The target is a bacterial DNA topoisomerase type IA zinc finger domain-containing protein.

Target sequence: MKRKSNRGKVWNPRGTSGQVRCHCGCPAVLRSAEGICRTYRPGAKVYVCSGYPACDSFVMAHPGTLEPMGTLAPPGLRRLRYEAHQQFDQLHKSGLMTRREAYQWLSYTTQAPMSHAHIGHLGEYYCRVVIRESRKLLAQRTGAA

Starting minibinder sequence: MTFFERLKREFKRAIKRKYKASDEEAEEVYEAMKLLGLLGAEAQEGPEAVFKALKKAAKKPKTKKARRKLRVFRRLLRR

In silico complex, binder last:
């Protein structure tokens, strides 16, 4: 059986041309989150597929730098990334590990170098791995150390 | 003691027990686990999952660095 090398794993949103592109091949457009995202901070920006609404894929931009926070994601992947974030954040918020250790753990768990160990870059497969493995760790803890 | 410090202590103990390794040998095997990225899902599954992955890597190392890091483990397997 092949290793789970998923087509949806880490994808560089800048591509080789430096332009941010959707998985579908269309360029992304940087625009206001208003009308795209259900919830957002005032002034928030998103990279949206230029084929929107037929291709409903986007990713938030960092507030200061306006760099994409990951790869553009359709609704299903966005839901998985949201769940993965919730479980992953609990690793350090619960006191099980430090924040630095959580990112080291993410790097090991997704087989990515530290520079690419971010949930916003994960495809469906690794989102599911992160969700599963984070839940295992949280279920195994026996209370405060 | 942090999460990975506890994990290291746990796995060094397991290595010493299974392979009759010295502390120094267990340290080297742990460093191989770290290089190979086995401190996530495999470590959480338990020592046997890690040892299986180490044996597989020892047979077919992907890099020269991995081959060197697995030298101590290969020696322990032969004993």
């Amino acid at each position: 059986m092949k290793r789970k090398s998923n087509r949806g794993k880490v994808w560089n949103p800048r591509g080789t041309s430096g332009q941010v592109r959707c998985h579908c091949g269309c360029p992304a457009v940087l625009r206001s989150a208003e009308g795209i995202c259900r919830t957002y901070r005032p002034g928030a920006k998103v990279y949206v597929c230029s084929g929107y609404p037929a291709c409903d894929s986007f990713v938030m931009a960092h507030p200061g730098t306006l760099e994409p926070m990951g790869t553009l994601a359709p609704p299903g992947l966005r839901r998985l990334r949201y769940e993965a974030h919730q479980q992953f954040d609990q690793l350090h918020k619960s006191g099980l590990m430090t924040r630095r250790e959580a990112y080291q753990w993410l790097s090991y768990t997704t087989q990515a170098p530290m520079s690419h160990a971010h949930i916003g870059h994960l495809g469906e497969y690794y989102c599911r791995v992160v969700i599963r493995e984070s839940r295992k760790l949280l279920a195994q803890r026996t209370g405060a150390a | 003691m942090t999460f990975f410090e506890r994990l290291k202590r746990e796995f060094k103990r397991a290595i010493k027990r299974k392979y009759k390794a010295s502390d120094e040998e267990a340290e080297e095997v742990y460093e191989a686990m770290k290089l190979l990225g086995l401190l996530g899902a495999e470590a959480q599954e338990g020592p046997e999952a890690v040892f299986k992955a180490l044996k597989k890597a020892a047979k077919k190392p992907k890099t020269k660095k991995a081959r060197r890091k697995l030298r101590v483990f290969r020696r322990l397997l032969r004993r």

All structures and effects described here are model predictions, and none has been checked by experiment.

The first candidate, F4->Y/Q44->E, ranked far lower than the starting design. In the binder's first helix, F4 had packed against the target's E101, Q104, W105 and Y108, with a backbone hydrogen bond to E101, while Q44 in the third helix had rested on the target's L137. The mutations added a hydroxyl and a negative charge at these sites, and no reliable complex was predicted. Either could have been responsible.

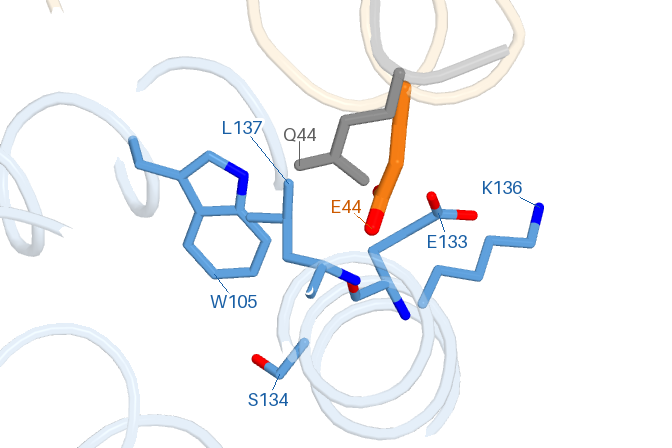
Q44->E overlaid on the earlier pose near W105, E133, K136 and L137, with the old side chain gray, the new one orange and target residues blue. In every panel, a dashed line is a polar contact in that particular model; some don't hold up in repeat predictions, and the text doesn't count them.

Q44->R/K56->M was also computed to be strongly unfavorable, with no dependable placement of the binder. K56, in the fourth helix, had made no lasting target contact. A long, charged arginine may have been a poor neighbor for the target's L137, although the methionine's effect could not be separated out.

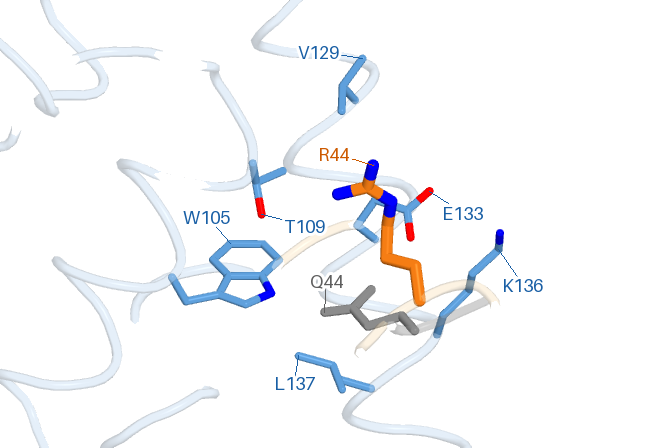
Q44->R overlaid on the earlier pose near the target's W105, E133, K136 and L137.

For F4->D/L39->K, the predicted effect was large and negative. F4 and the loop residue L39 had both packed on the target's Y108, and the model could no longer locate an interface. Replacing two hydrophobic side chains with charged ones probably removed nonpolar packing, and the aspartate may also have been repelled by the target's E101.

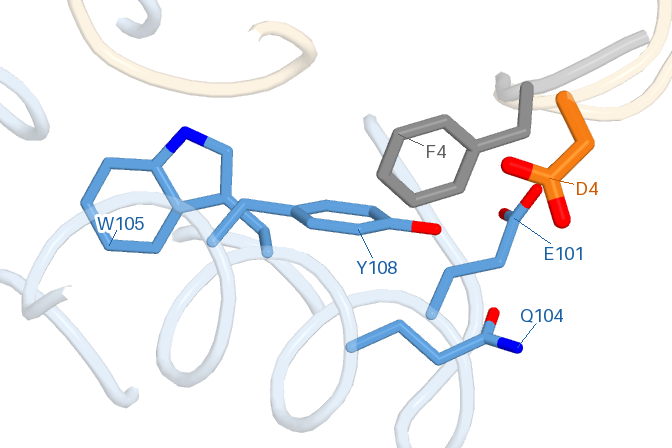
F4->D overlaid on the earlier pose beside the target's E101, Q104, W105 and Y108.

K34->E/Q44->S ranked higher and became the current lead. In the binder's second helix, K34 had only grazed the target's Y108, whereas E34 packed against it and formed a hydrogen bond, as suits a carboxylate near a tyrosine hydroxyl. The smaller S44 gave up the packing on L137 for light contact with the target's E133, K136, L137 and Q140. The new hydrogen bond was a plausible source of the gain, but neither mutation was tried alone.

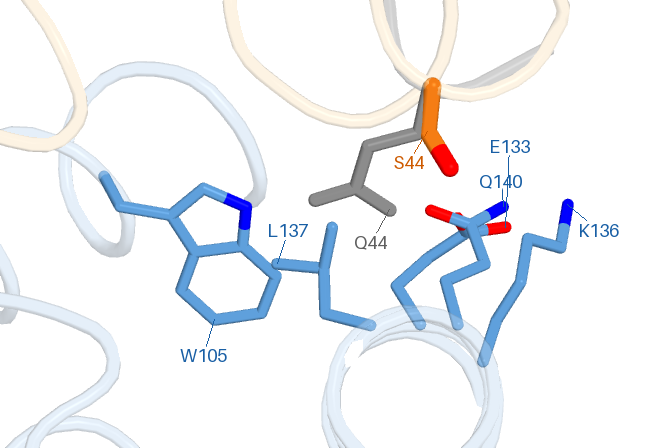
Q44->S near the target's E133, K136, L137 and Q140.

On that background, F3->M ranked far lower. F3, in the first helix, had packed on the target's L96, M97 and L137 and hydrogen-bonded to E101 through its backbone. Methionine is also hydrophobic, yet it gave no well-defined complex, suggesting that this patch preferred a flat, rigid ring to a flexible chain.

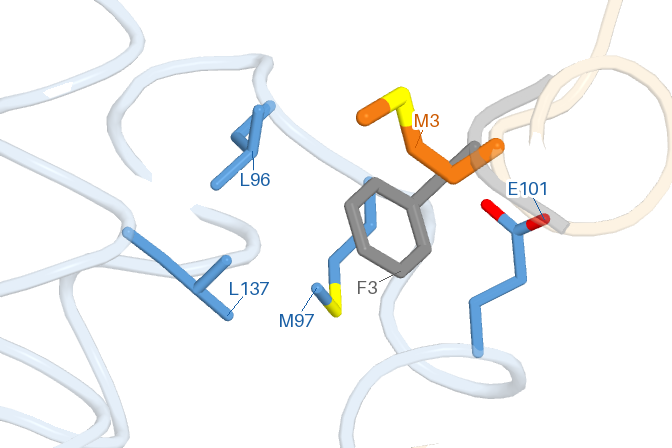
F3->M overlaid on the earlier pose among the target's L96, M97, E101 and L137.

The predicted effect of G40->L was strongly negative. This loop glycine had lain in glancing contact with the target's W105, Y108 and T109, and with leucine the binder's position became uncertain. There may have been no room for a side chain, or the loop may have needed a backbone conformation that glycine adopts more easily.

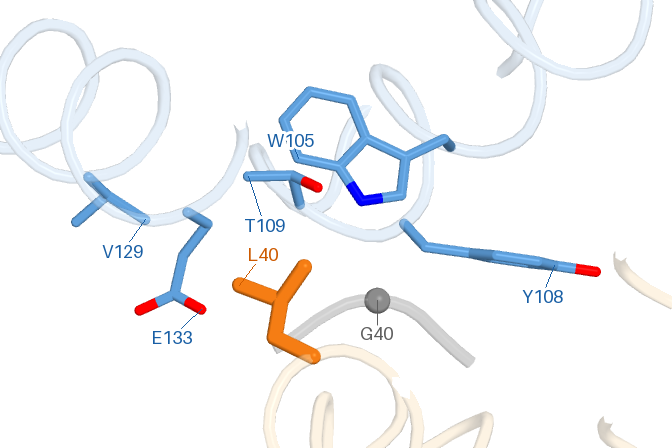
G40->L beside the target's W105, Y108 and T109.

A41->P/R67->K was computed to be favorable, and both mutations were carried into the current lead. At the start of the third helix, A41 had packed on the target's E133; P41 kept that contact and added T109. Proline often fits the beginning of a helix, where it can stiffen the backbone and present a compact nonpolar surface. Position 67, in the fifth helix, made no persistent target contact as either residue, so proline was the likelier contributor, though this was not isolated.

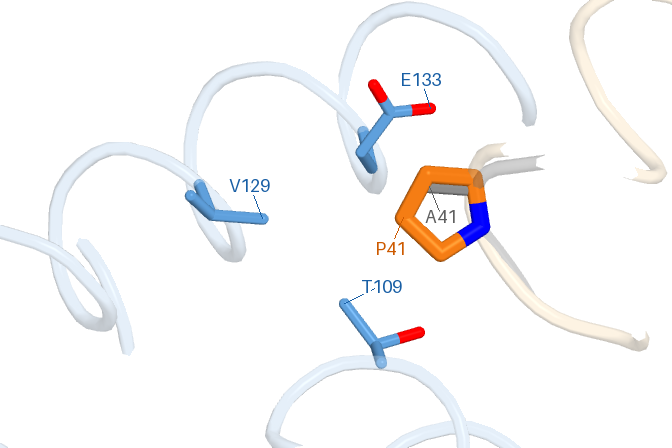
A41->P beside the target's T109, V129 and E133.

R6->I/S44->Y ranked well below the current lead and yielded no trustworthy pose. By then R6, in the first helix, only brushed the target's L96, although it had hydrogen-bonded to that residue's backbone in the starting design. S44 was also lightly engaged. Isoleucine removed a positive charge and tyrosine added considerable bulk, but the sparse contacts did not reveal which mattered.

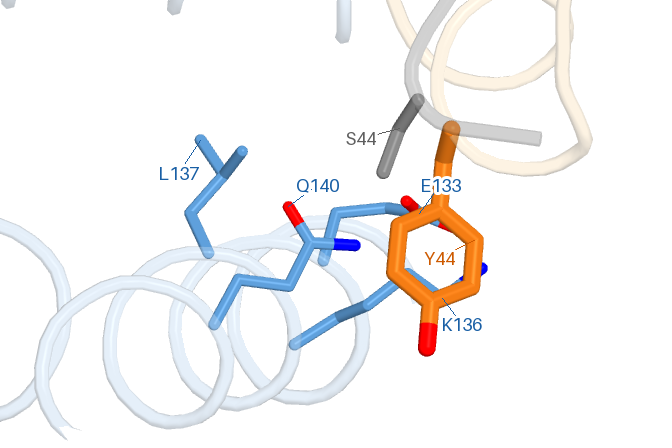
S44->Y overlaid on the earlier pose near the target's E133, K136, L137 and Q140.

With F51->L/K65->E, the predicted effect was sharply negative and the docking became unreliable. Neither F51 in the fourth helix nor K65 in the fifth had held a steady target contact, so the interface offered no explanation. A change in the binder's own packing or charge balance was one possibility.

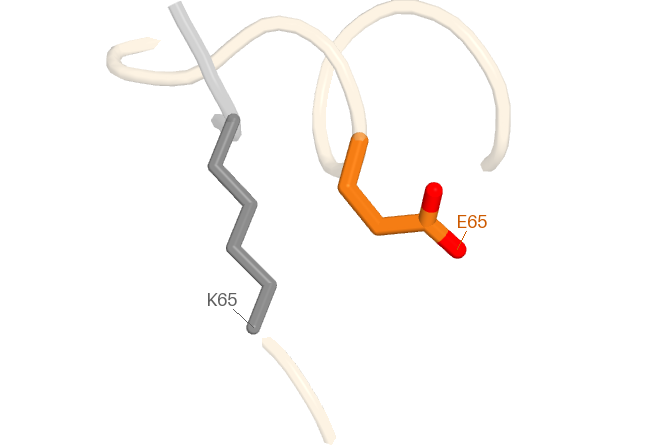
K65->E, with no target residue close enough to be drawn.

R6->F/S44->T was computed to be highly unfavorable. The light contacts of R6 with the target's L96, and of S44 around E133 and L137, gave way to an unresolved interface. Threonine is only a methyl group larger than serine, which might point toward the loss of arginine, but the two changes were not separated.

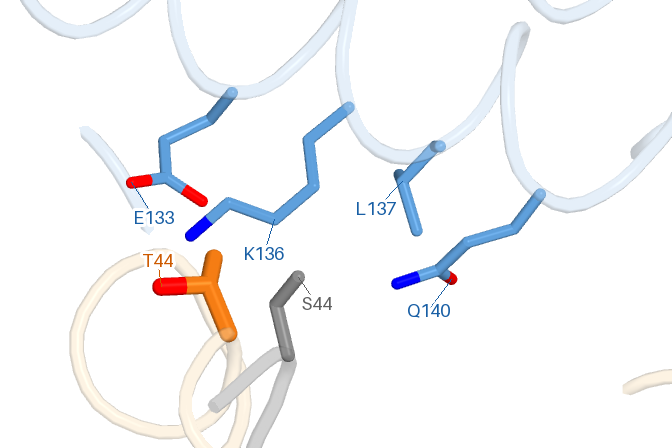
S44->T overlaid on the earlier pose near the target's E133, K136, L137 and Q140.

F3->L/L39->Y ranked much lower, without a credible complex. Leucine removed the ring that had lain on the target's L96, M97 and L137, while tyrosine enlarged the loop residue packed on Y108. The result agreed with an aromatic preference at position 3, though crowding at position 39 could also have contributed.

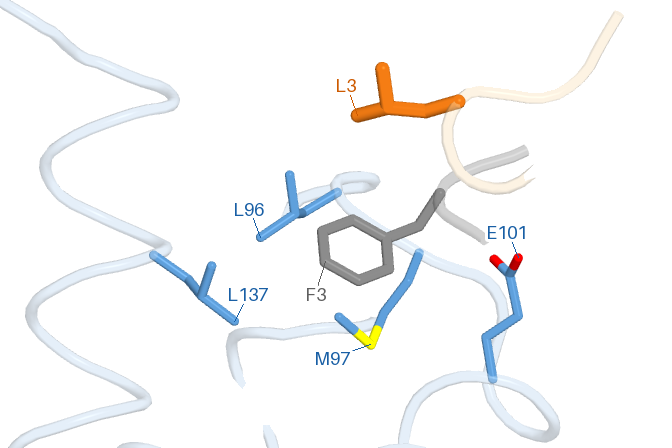
F3->L overlaid on the earlier pose among the target's L96, M97, E101 and L137.

T2->H/F3->L likewise had a large negative predicted effect, leaving the binder with no settled position. Both T2 and the backbone of F3 had hydrogen-bonded to the target's E101. A bulkier histidine may not have reproduced the threonine's geometry, but the ring at position 3 was lost at the same time.

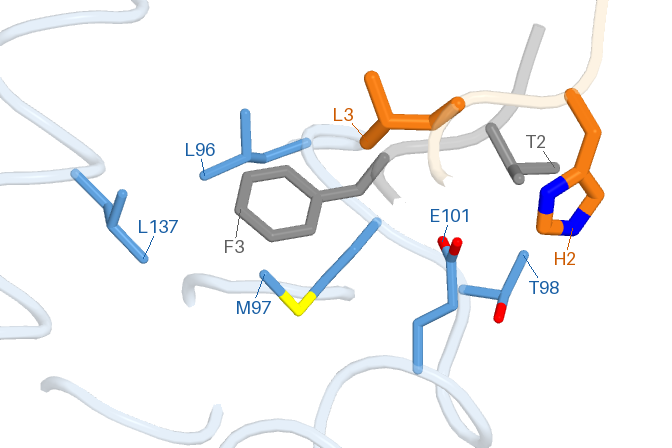
T2->H/F3->L overlaid on the earlier pose near the target's L96, M97, T98 and E101.

G37->L/P41->T fell far below the current lead in the ranking. The loop residue G37 had skimmed the target's Y108, and P41 had packed on T109 and E133; afterward no contacts could be assigned reliably. Losing both a glycine and a proline may have reshaped this stretch of the binder.

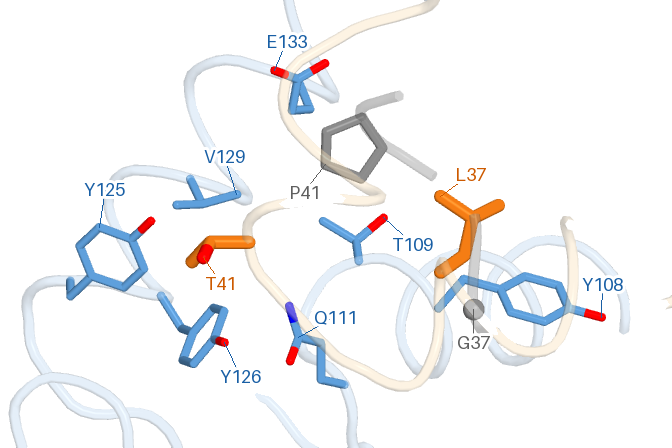
G37->L/P41->T overlaid on the earlier pose near the target's Y108, T109, V129 and E133.

F3->M/F4->Y was computed to be very unfavorable and gave no convincing pose. It altered both rings that had covered the target surface from L96 to Y108. Since methionine at position 3 had already caused a large drop by itself, this said little about tyrosine at position 4.

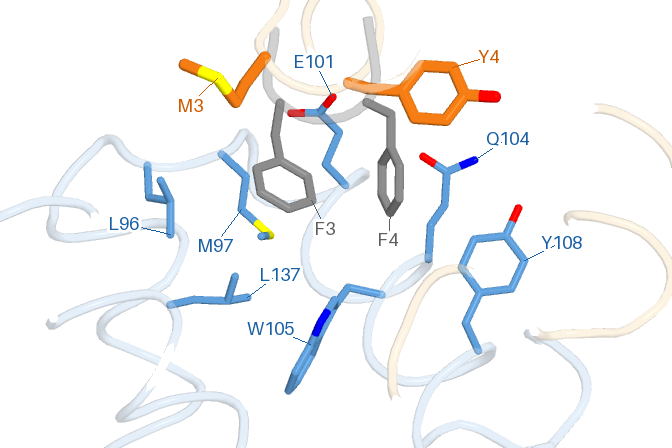
F3->M/F4->Y overlaid on the earlier pose near the target's L96, M97, E101, W105 and Y108.

F3->Y ranked higher and became the current lead. Y3 preserved the packing on the target's L96 and M97 and the backbone hydrogen bond to E101, while the packing on L137 dropped away. Keeping the ring fitted the aromatic preference inferred earlier. No new hydrogen bond appeared, however, so the contacts did not explain tyrosine's advantage over phenylalanine.

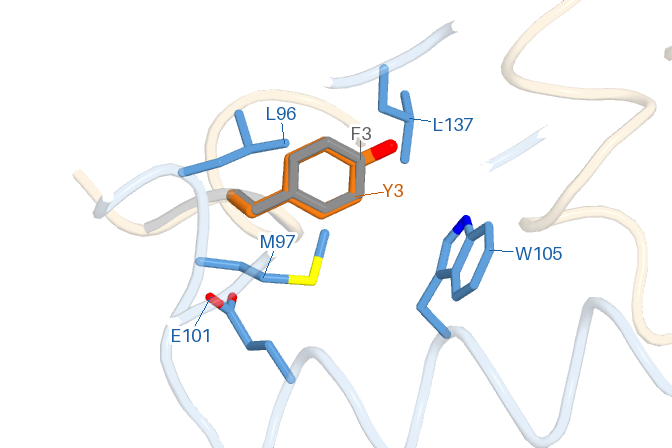
F3->Y among the target's L96, M97, E101, W105 and L137.

For E34->K/G40->D, the predicted effect was strongly negative, and the interface was no longer well defined. E34 had only marginal contact with the target's Y108 by this stage, so its earlier hydrogen bond did not seem essential. Aspartate at position 40, next to the target's W105, Y108 and T109, was the more suspect change, since leucine alone had been poorly tolerated there.

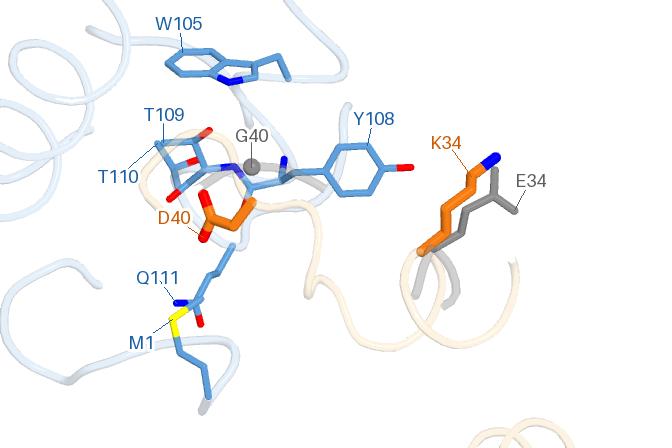
E34->K/G40->D overlaid on the earlier pose near the target's W105, Y108 and T109.

L35->M/P41->L ranked much lower, with no reliable docking. L35, in the second helix, had lacked any regular target contact, whereas P41 had sat against the target's T109 and E133. Leucine may have been too large for a site that had accepted alanine and proline, though an internal effect of M35 remained possible.

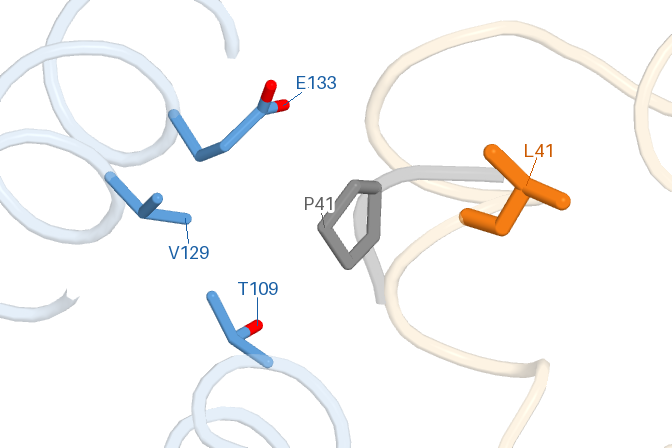
P41->L overlaid on the earlier pose beside the target's T109, V129 and E133.

F4->Y/R6->E was computed to be strongly unfavorable. Neither the packing of F4 around the target's W105 and Y108 nor the faint contact of R6 with L96 could be recovered with any certainty. The hydroxyl may have fitted poorly, or the charge reversal may have been costly near the target's acidic E101.

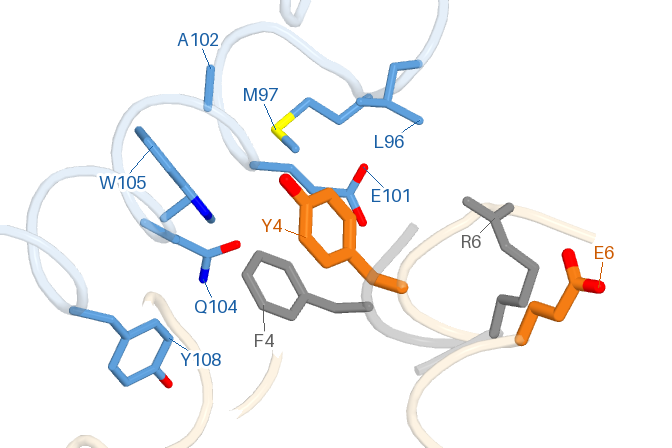
F4->Y/R6->E overlaid on the earlier pose near the target's L96, E101, W105 and Y108.

G37->V had a large negative predicted effect and left the binder's placement in doubt. G37 had made only slight contact with the target's R3 and Y108. Valine's branched side chain restricts the backbone, so the loop probably depended on glycine's conformational freedom or small size.

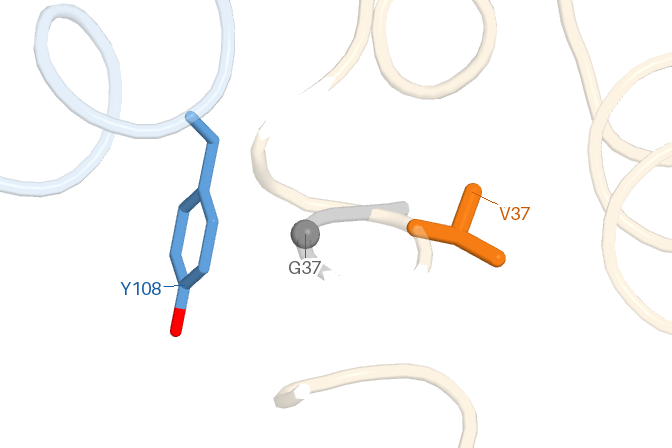
G37->V overlaid on the earlier pose beside the target's Y108.

The best design overall carried F3->Y/K34->E/A41->P/Q44->S/R67->K. It ranked far higher than the starting design, and its interface was predicted with confidence.

Final minibinder sequence: MTYFERLKREFKRAIKRKYKASDEEAEEVYEAMELLGLLGPEASEGPEAVFKALKKAAKKPKTKKAKRKLRVFRRLLRR

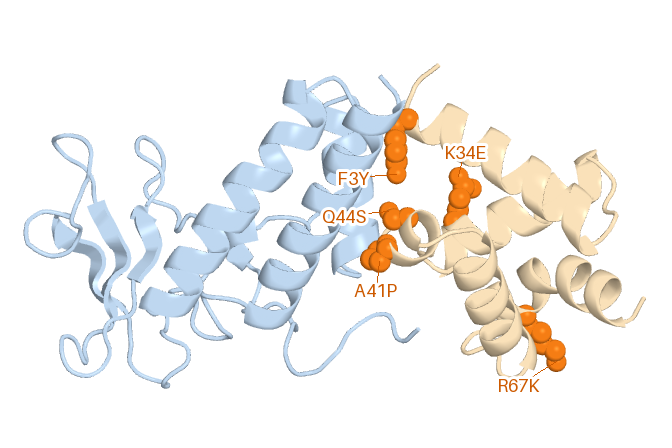
The whole final complex, with the target pale blue, the binder pale orange and the side chains that differ from the start as orange spheres.

For this target, the predictions favored two adjacent aromatic residues in the binder's first helix: tyrosine at position 3, against the target's L96 and M97, and phenylalanine at position 4, against E101, Q104, W105 and Y108. Their backbones and the small, polar T2 supplied hydrogen bonds to the target's E101. A second patch used the hydrophobic L39 on the target's Y108 and the compact P41 on T109 and E133, with glycines retained at binder positions 37 and 40. E34 and S44 arrived in a favorable pair but were not among the main final contacts.

The clearest things to avoid, each computed to be unfavorable alone, were methionine in place of the ring at position 3, valine at 37 and leucine at 40. Paired mutations also argued, less firmly, against changing T2, F4, R6 or L39, replacing P41 with threonine or leucine, or putting anything large or charged at position 44.